# Reading an interface on a Tr-type G domain

A phenylalanine sits on a strand of this target, with helices and loops nearby, and the starting binder lays two helices around it. The target is a Tr-type G domain-containing protein from Methanobacteriaceae, possibly just one domain of it.

Target sequence: MDALKVVVFGALNAGKTTFVERLSGNELFLKGEYEDITTSFDFVQIEQGGFLIHLFASPGHRRFSFMWETLATGMDGAILLIDSTVGITPVDFELIKFIEGYDVPYVIAANKEDISRLDPEVIRAELNLSGDVPIFNTSALNDDDLASFMDNLINEITGKNK

Starting binder, 68 residues: MKLKVINKDGKVLDKKEIKKEFAKIIGGLHKHFMKSDDEKLAKDINKLIDLSIELESTIIKIYERQNQ

Co-folded model of the target and the binder:
């Protein structure tokens, strides 16, 4: 089974840990190890689409920018998590520029859709994204959206490697 | 001759159990990475993470091949 390394970037409080937990389908509670050092806060392993996917939440704090570079080494794809309740921030522009330096596929997840919704085309225009960068509205409360999100991410990563 | 992965209790692990054990290792390494303020240590921990992912993938491929 082929493995993928995926890094979730986002500003502090964008919901990276919750988002990673939801992508796992609540595996953290079922494994009984969430109180330990393992996957409970910032890492999950997901088997989907014939791939063994390792998702890592990045630190949100800029003071440790060497950690972004270190974690991004060897990544197969990235997710930029945007807090829809706050909108686009200067950190989001910085993260876009950083991710684009790695020549890997990435997608935008506009998180907290259940609280506030941002139009994907407004996000695209504000961040000056190309038309081929996927943008999704996501919510911790909707499993179907998360499953569709993961399928699209896998297709971006595997399609670009062709 | 088949590859067998054995835990500390002598149990032969199946593919699901192997993936679970690697998730524990990788998650623990990432937790230490997130706490690190030493750039050299953080780089070494991330190298261990990347090697663990490759090792896990390789072991799973061997299991898939030998069980055909």

That phenylalanine is the target's F56. Each step mutates the binder and compares it with the current lead, at first the starting design. Every structure and outcome here is computed, and none is measured.

## The center and its surroundings

Step 1 is K24E/H30M, both in helix 1. K24 has no steady partner, while H30 rests against the target's D42, F56 and L71 and hydrogen-bonds to its A57 backbone. Would this variant lose its grip?

Result: Yes, its predicted grip loosens greatly, and the lead stands. No reliable binding arrangement emerges. Losing the flat, hydrogen-bonding ring is the likelier cause, though K24E is not tested alone.

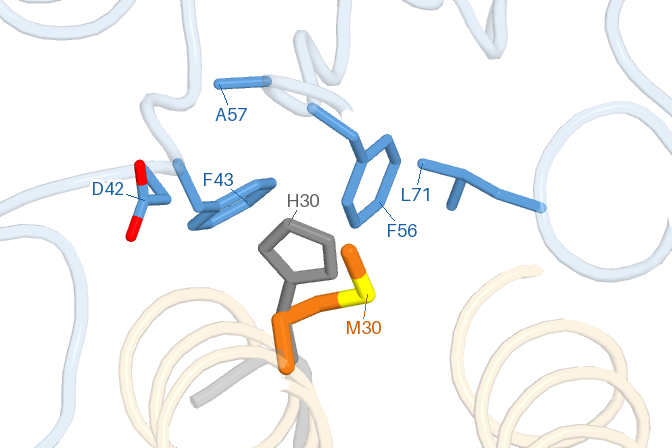
H30M overlaid on the earlier pose near target D42, F56, A57 and L71, with the old side chain gray, the new one orange and the target's residues blue. Each close-up shows one of several predicted models, with close polar atoms joined by dashes; the description keeps to bonds found in a majority of the models.

Step 2 is E39I/E56D, in helix 2. E39 lies against the target's F66, and E56 touches its L52 and hydrogen-bonds to its Q45 and H54. Is the pair worth making?

Result: Probably not; binding is predicted to fall, so both are dropped. I39 still meets F66, but D56 holds only Q45. Aspartate, one carbon shorter than glutamate, may lack the reach.

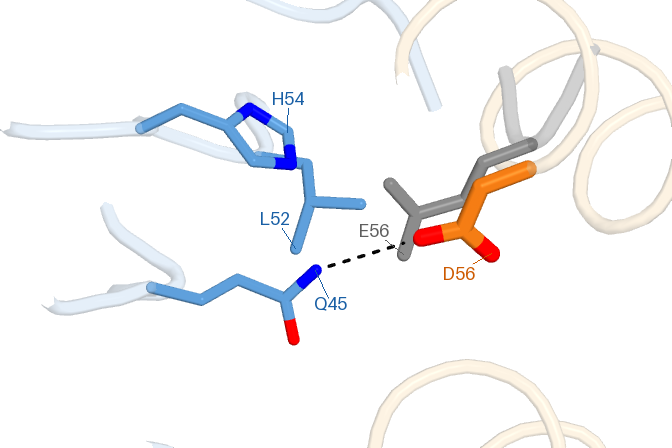
E56D beside target Q45, L52 and H54.

Step 3 is N67E, near the end of helix 2, where the asparagine has no lasting target contact. Keep or toss?

Result: Either, as predicted binding is about the same; the lead keeps N67. The glutamate also finds no partner, so its charge presumably matters little.

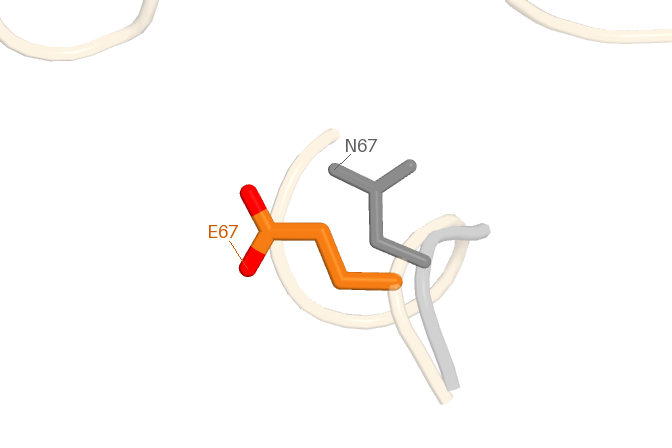
N67E, with no target residue close enough to draw.

Step 4 is K19A/D38S. K19, in helix 1, forms a salt bridge with the target's E47, and D38, in a loop, touches nothing consistently. True or false: these mutations would boost affinity?

Result: True, predicted affinity goes up, and this becomes the current lead. The salt bridge is gone, but A19's backbone hydrogen-bonds to the target's Q45, S38 grazes its F66, and binder K20 now meets its F29. Helix 1 may settle better without the long lysine, though either mutation could be responsible.

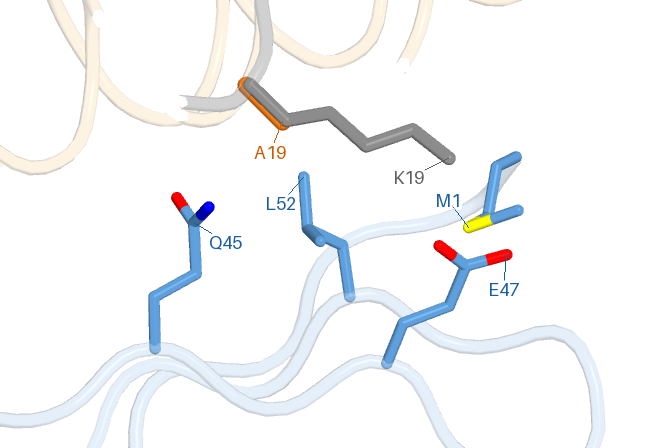
K19A with target M1, Q45, E47 and L52.

## Across the target's strands and helices

Step 5 is K43L/I53F, in helix 2. K43 leans on the target's T70, and I53 nestles against its K5, H54 and F56. Would this make the binder better?

Result: Probably not; predicted binding is far worse, and the pair is discarded. The binder has no convincing placement. A phenyl ring may be too bulky against the strands, although this step cannot separate the two mutations.

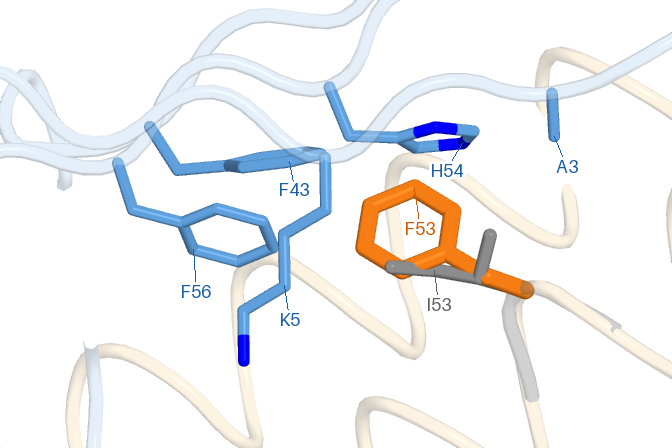
I53F overlaid on the earlier pose, with target K5, H54 and F56.

Step 6 is F33W/I60Q. F33, in helix 1, sits against the target's M67, T70 and L71, while I60, in helix 2, just brushes its M1 and L52. Would the grip loosen?

Result: Yes, sharply in the prediction, so the lead is unchanged. No dependable complex forms. Tryptophan may overfill the space on the target's helix, and glutamine puts a polar group beside greasy neighbors.

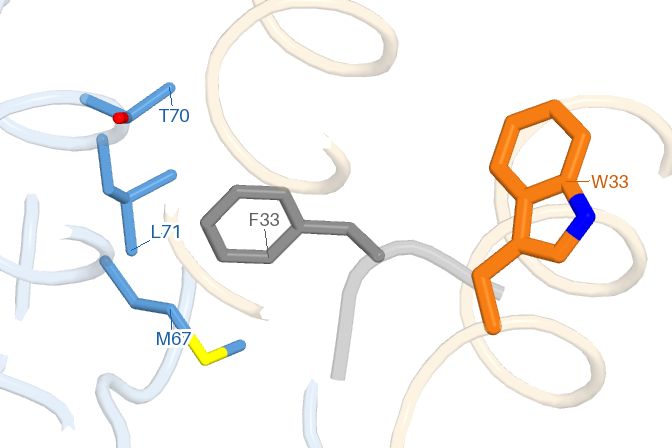
F33W overlaid on the earlier pose, with target M67, T70 and L71.

Step 7 is A23V/E39K/E56L. A23, in helix 1, contacts the target's Q45, E39 lies on its F66, and E56 touches its L52 and hydrogen-bonds to its H54. Worth trying?

Result: Probably not; a steep fall in binding is predicted, and none is kept. The docking becomes uncertain. Leucine cannot make glutamate's hydrogen bond, but crowding by valine or the charge reversal at 39 could also contribute.

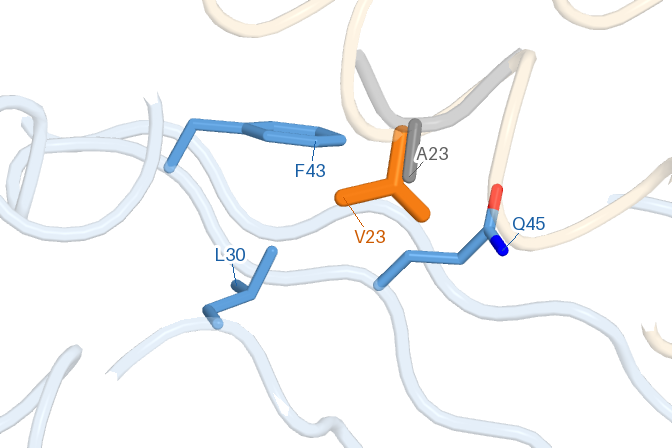
A23V overlaid on the earlier pose, with target L30, F43 and Q45.

Step 8 is I60A alone, at the isoleucine that lightly touches the target's M1 and L52. Keep or toss?

Result: Toss; predicted binding worsens. A60 only skims M1, and binder K20 loses the target's F29. Even light hydrophobic contact seems useful here, or perhaps isoleucine steadies the binder itself.

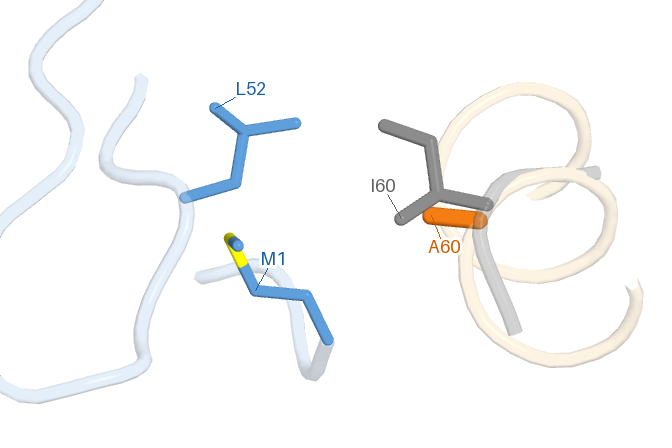
I60A near target M1 and L52.

Step 9 is K43A/E56R/E64Q, all in helix 2. K43 contacts the target's T70, E56 its L52 and H54, and E64 lies against its M1 and hydrogen-bonds to that residue's backbone. True or false: affinity would rise?

Result: False; predicted affinity plunges, and the lead stays. No trustworthy pose remains. Arginine is longer than glutamate and oppositely charged, so it plausibly misfits beside H54, though the other mutations may share the blame.

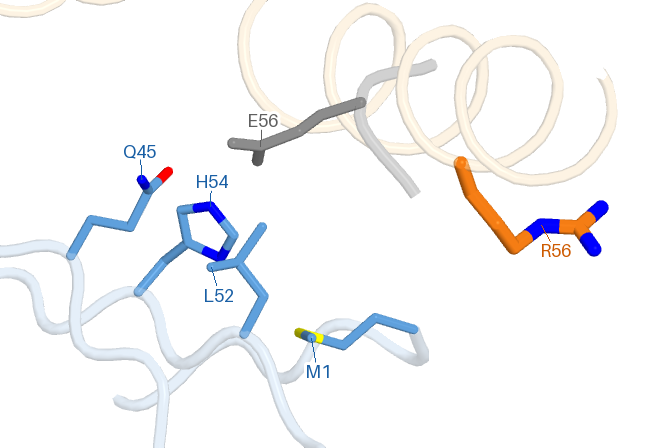
E56R overlaid on the earlier pose, with target M1, Q45, L52 and H54.

Step 10 is A19F/H30E/F33M, in helix 1. A19's backbone bonds to the target's Q45, H30 contacts its D42, F56, A57 and L71, and F33 covers its M67, T70 and L71. Would the binder improve?

Result: Probably not; it looks much worse in the prediction and is set aside. With no credible complex to inspect, the cause is a guess: central rings are removed, an acid faces the target's D42, and position 19 gains considerable bulk.

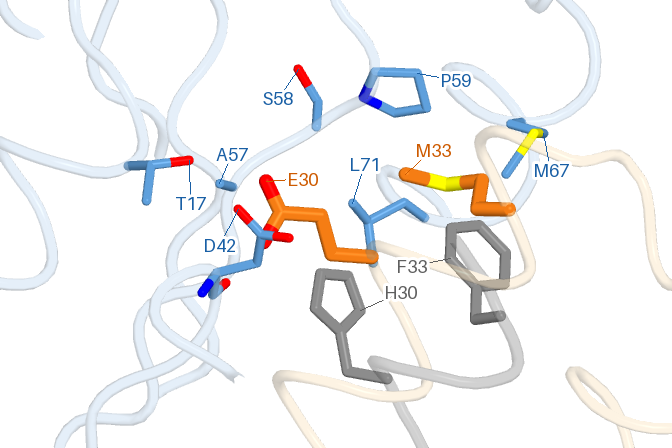
H30E and F33M overlaid on the earlier pose, with target D42, A57, M67 and L71.

## From the target's N-terminus to the center

Step 11 is S57I, in helix 2, where the serine hydrogen-bonds to the backbone of the target's M1. Would this variant lose its grip?

Result: No, its predicted grip tightens, making it the current lead. I57 lies across the target's M1, D2 and A3. Meanwhile binder K20 leaves the target's F29, N46 loses its bond to the target's K5, and K61 no longer presses against the target's D2. The broader nonpolar contact apparently outweighs these losses and serine's hydrogen bond.

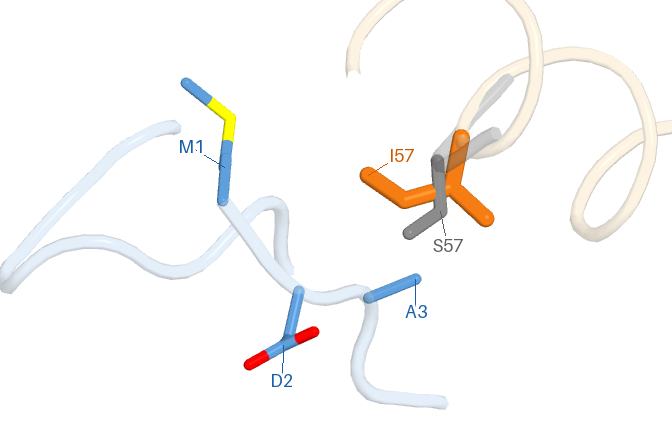
S57I with target M1, D2 and A3.

Step 12 is H30L/I53N. H30 contacts the target's D42, F56, A57 and L71, and I53 its H54 and F56. Is this one worth it?

Result: Probably not; binding is predicted to drop heavily, and neither is kept. The binder finds no settled position. Both mutations alter what covers the target's F56, one removing a ring and the other adding polarity, so either could be at fault.

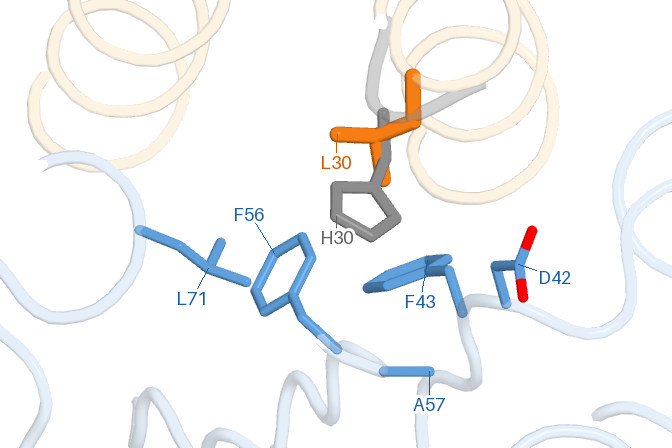
H30L overlaid on the earlier pose, with target D42, F56, A57 and L71.

Step 13 is K8E/H30Y/D50N. K8, in a loop, has no regular partner, H30 occupies its site by the target's F56, and D50, in helix 2, forms a salt bridge with the target's K5. Keep or toss?

Result: Keep; predicted binding improves, and all three enter the current lead. E8 stays unengaged, and Y30 preserves histidine's contacts, including the bond to the target's A57 backbone. N50 hydrogen-bonds to the target's K5 and T73 backbone, and binder N46 now does likewise. Binder K20 regains the target's F29, while M34 leaves the target's S58.

Unlike methionine, glutamate and leucine, tyrosine retains a ring with a polar group, which may be what position 30 needs. The gain could equally come from the asparagines' hydrogen bonds.

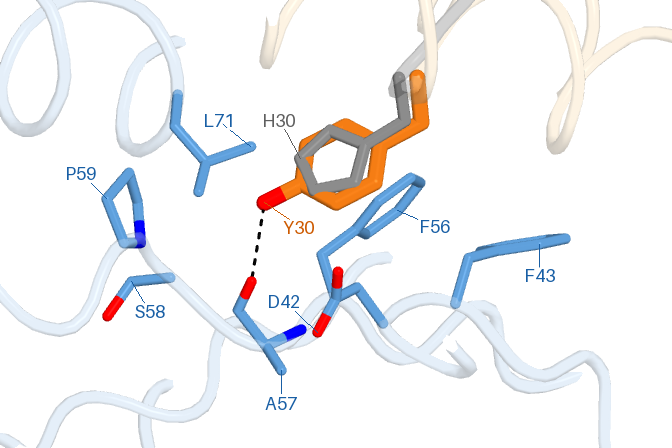
H30Y with target D42, F56, A57 and L71.

Step 14 is I26M/E56L/K61M. I26, in helix 1, rests on the target's F43 and F56. E56 touches its L52 and bonds to its Q45 and H54, and K61, in helix 2, forms a salt bridge with its D2. True or false: affinity would increase?

Result: False; predicted affinity falls a long way, and the lead holds. No binding mode is convincing. The lost polar pairings may explain it, and every variant lacking E56 has fared worse, though always with other mutations present.

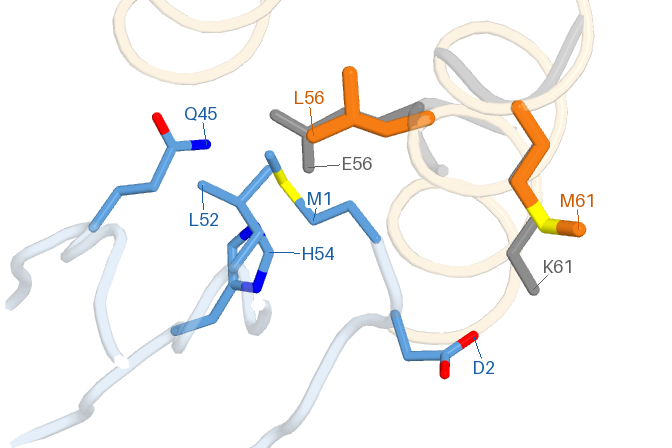
E56L and K61M overlaid on the earlier pose, with target D2, Q45, L52 and H54.

## Along the target's helix and neighboring loops

Step 15 is F33H alone, replacing the ring that covers the target's M67, T70 and L71. Would it make the binder better?

Result: Probably not; predicted binding is far worse, so F33 stays. This one mutation leaves the pose unresolved. Histidine is smaller and more polar, and since variants carrying tryptophan or methionine also suffered, the patch seems to want phenylalanine's particular shape and greasiness.

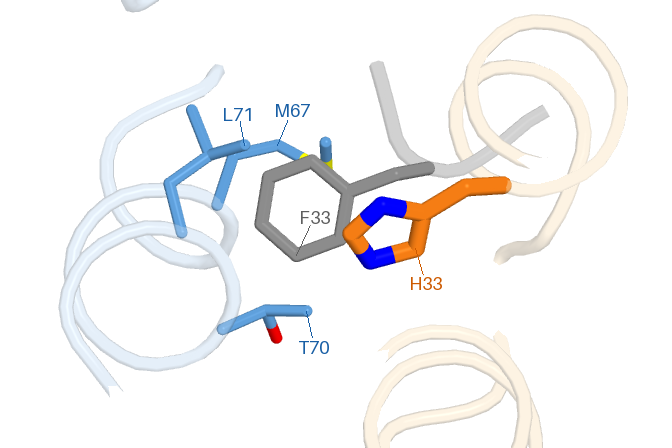
F33H with target M67, T70 and L71.

Step 16 is K43L alone, at the lysine leaning on the target's T70. Would the grip loosen?

Result: No, the predicted grip stays about the same, and the lead keeps K43. L43 still contacts T70, though binder K20 slips off the target's F29. Either side chain's carbons seem to serve, which points to I53F as the likely trouble in step 5.

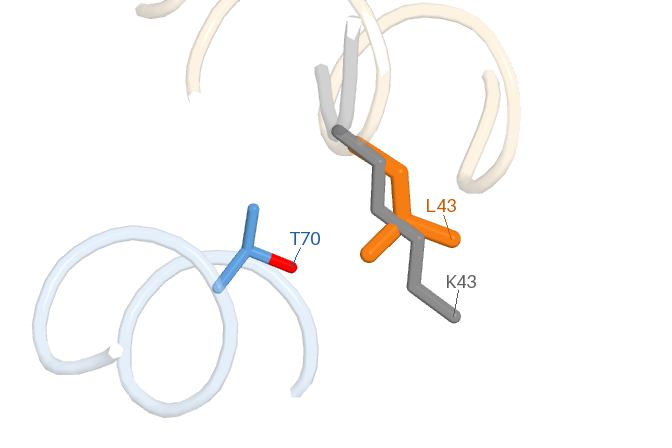
K43L beside target T70.

Step 17 is M34I/E64N. M34, in helix 1, touches the target's P59, and E64 hydrogen-bonds to its M1 backbone. Worth it?

Result: Not for binding; little change is expected, and neither is adopted. I34 meets the target's D42 instead, N64 has no steady contact, and binder K20 loses the target's F29. These contacts may be dispensable, or the effects may cancel.

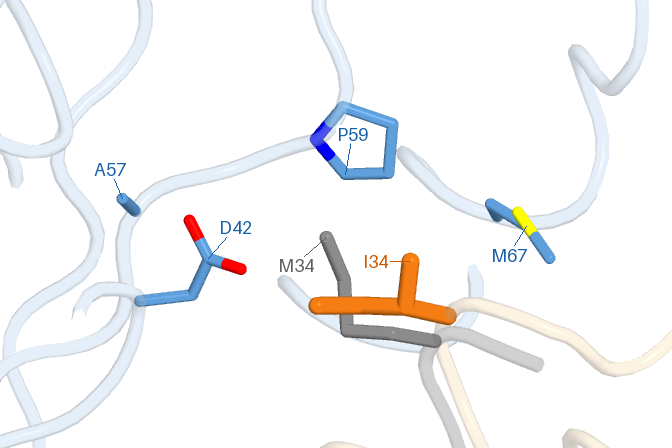
M34I with target D42, A57, P59 and M67.

## The whole interface

The best design comes from step 13 and carries K8E/K19A/H30Y/D38S/D50N/S57I. Its interface is confidently modelled, and it is predicted to bind far better than the start.

Final sequence: MKLKVINEDGKVLDKKEIAKEFAKIIGGLYKHFMKSDSEKLAKDINKLINLSIELEITIIKIYERQNQ

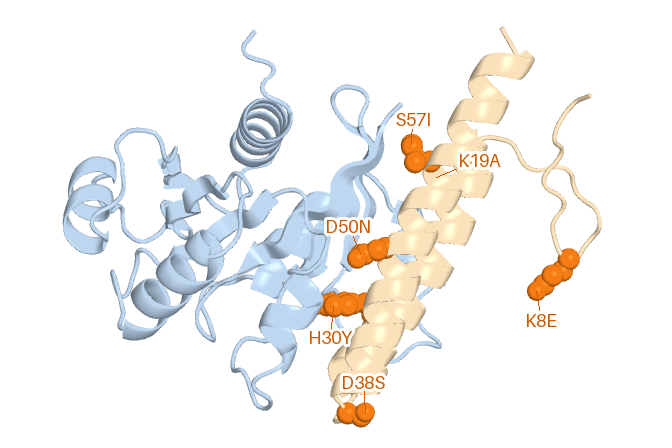
The final complex, target pale blue and binder pale orange, with side chains that differ from the start as orange spheres.

The predictions favor a hydrophobic center: binder I26, I49 and I53 around the target's F56, joined by a hydrogen-bonding ring at 30, tyrosine or histidine. They favor phenylalanine at 33, against the target's M67, T70 and L71, and isoleucines at 57 and 60 by its N-terminus. The single mutations give the clearest evidence for these last three positions.

Around that center, they favor glutamate at 56, reaching the target's Q45 and H54, and asparagines at 46 and 50, bonding to its K5 and T73 backbone. Alanine at 19 and serine at 38 help as a pair, while positions 43 and 67 tolerate the single substitutions tried.

The predictions argue against histidine at 33 and alanine at 60. More tentatively, because these came in combinations, they discourage removing the ring at 30, using tryptophan or methionine at 33, putting a bulky or polar residue at 53, and replacing the glutamate at 56.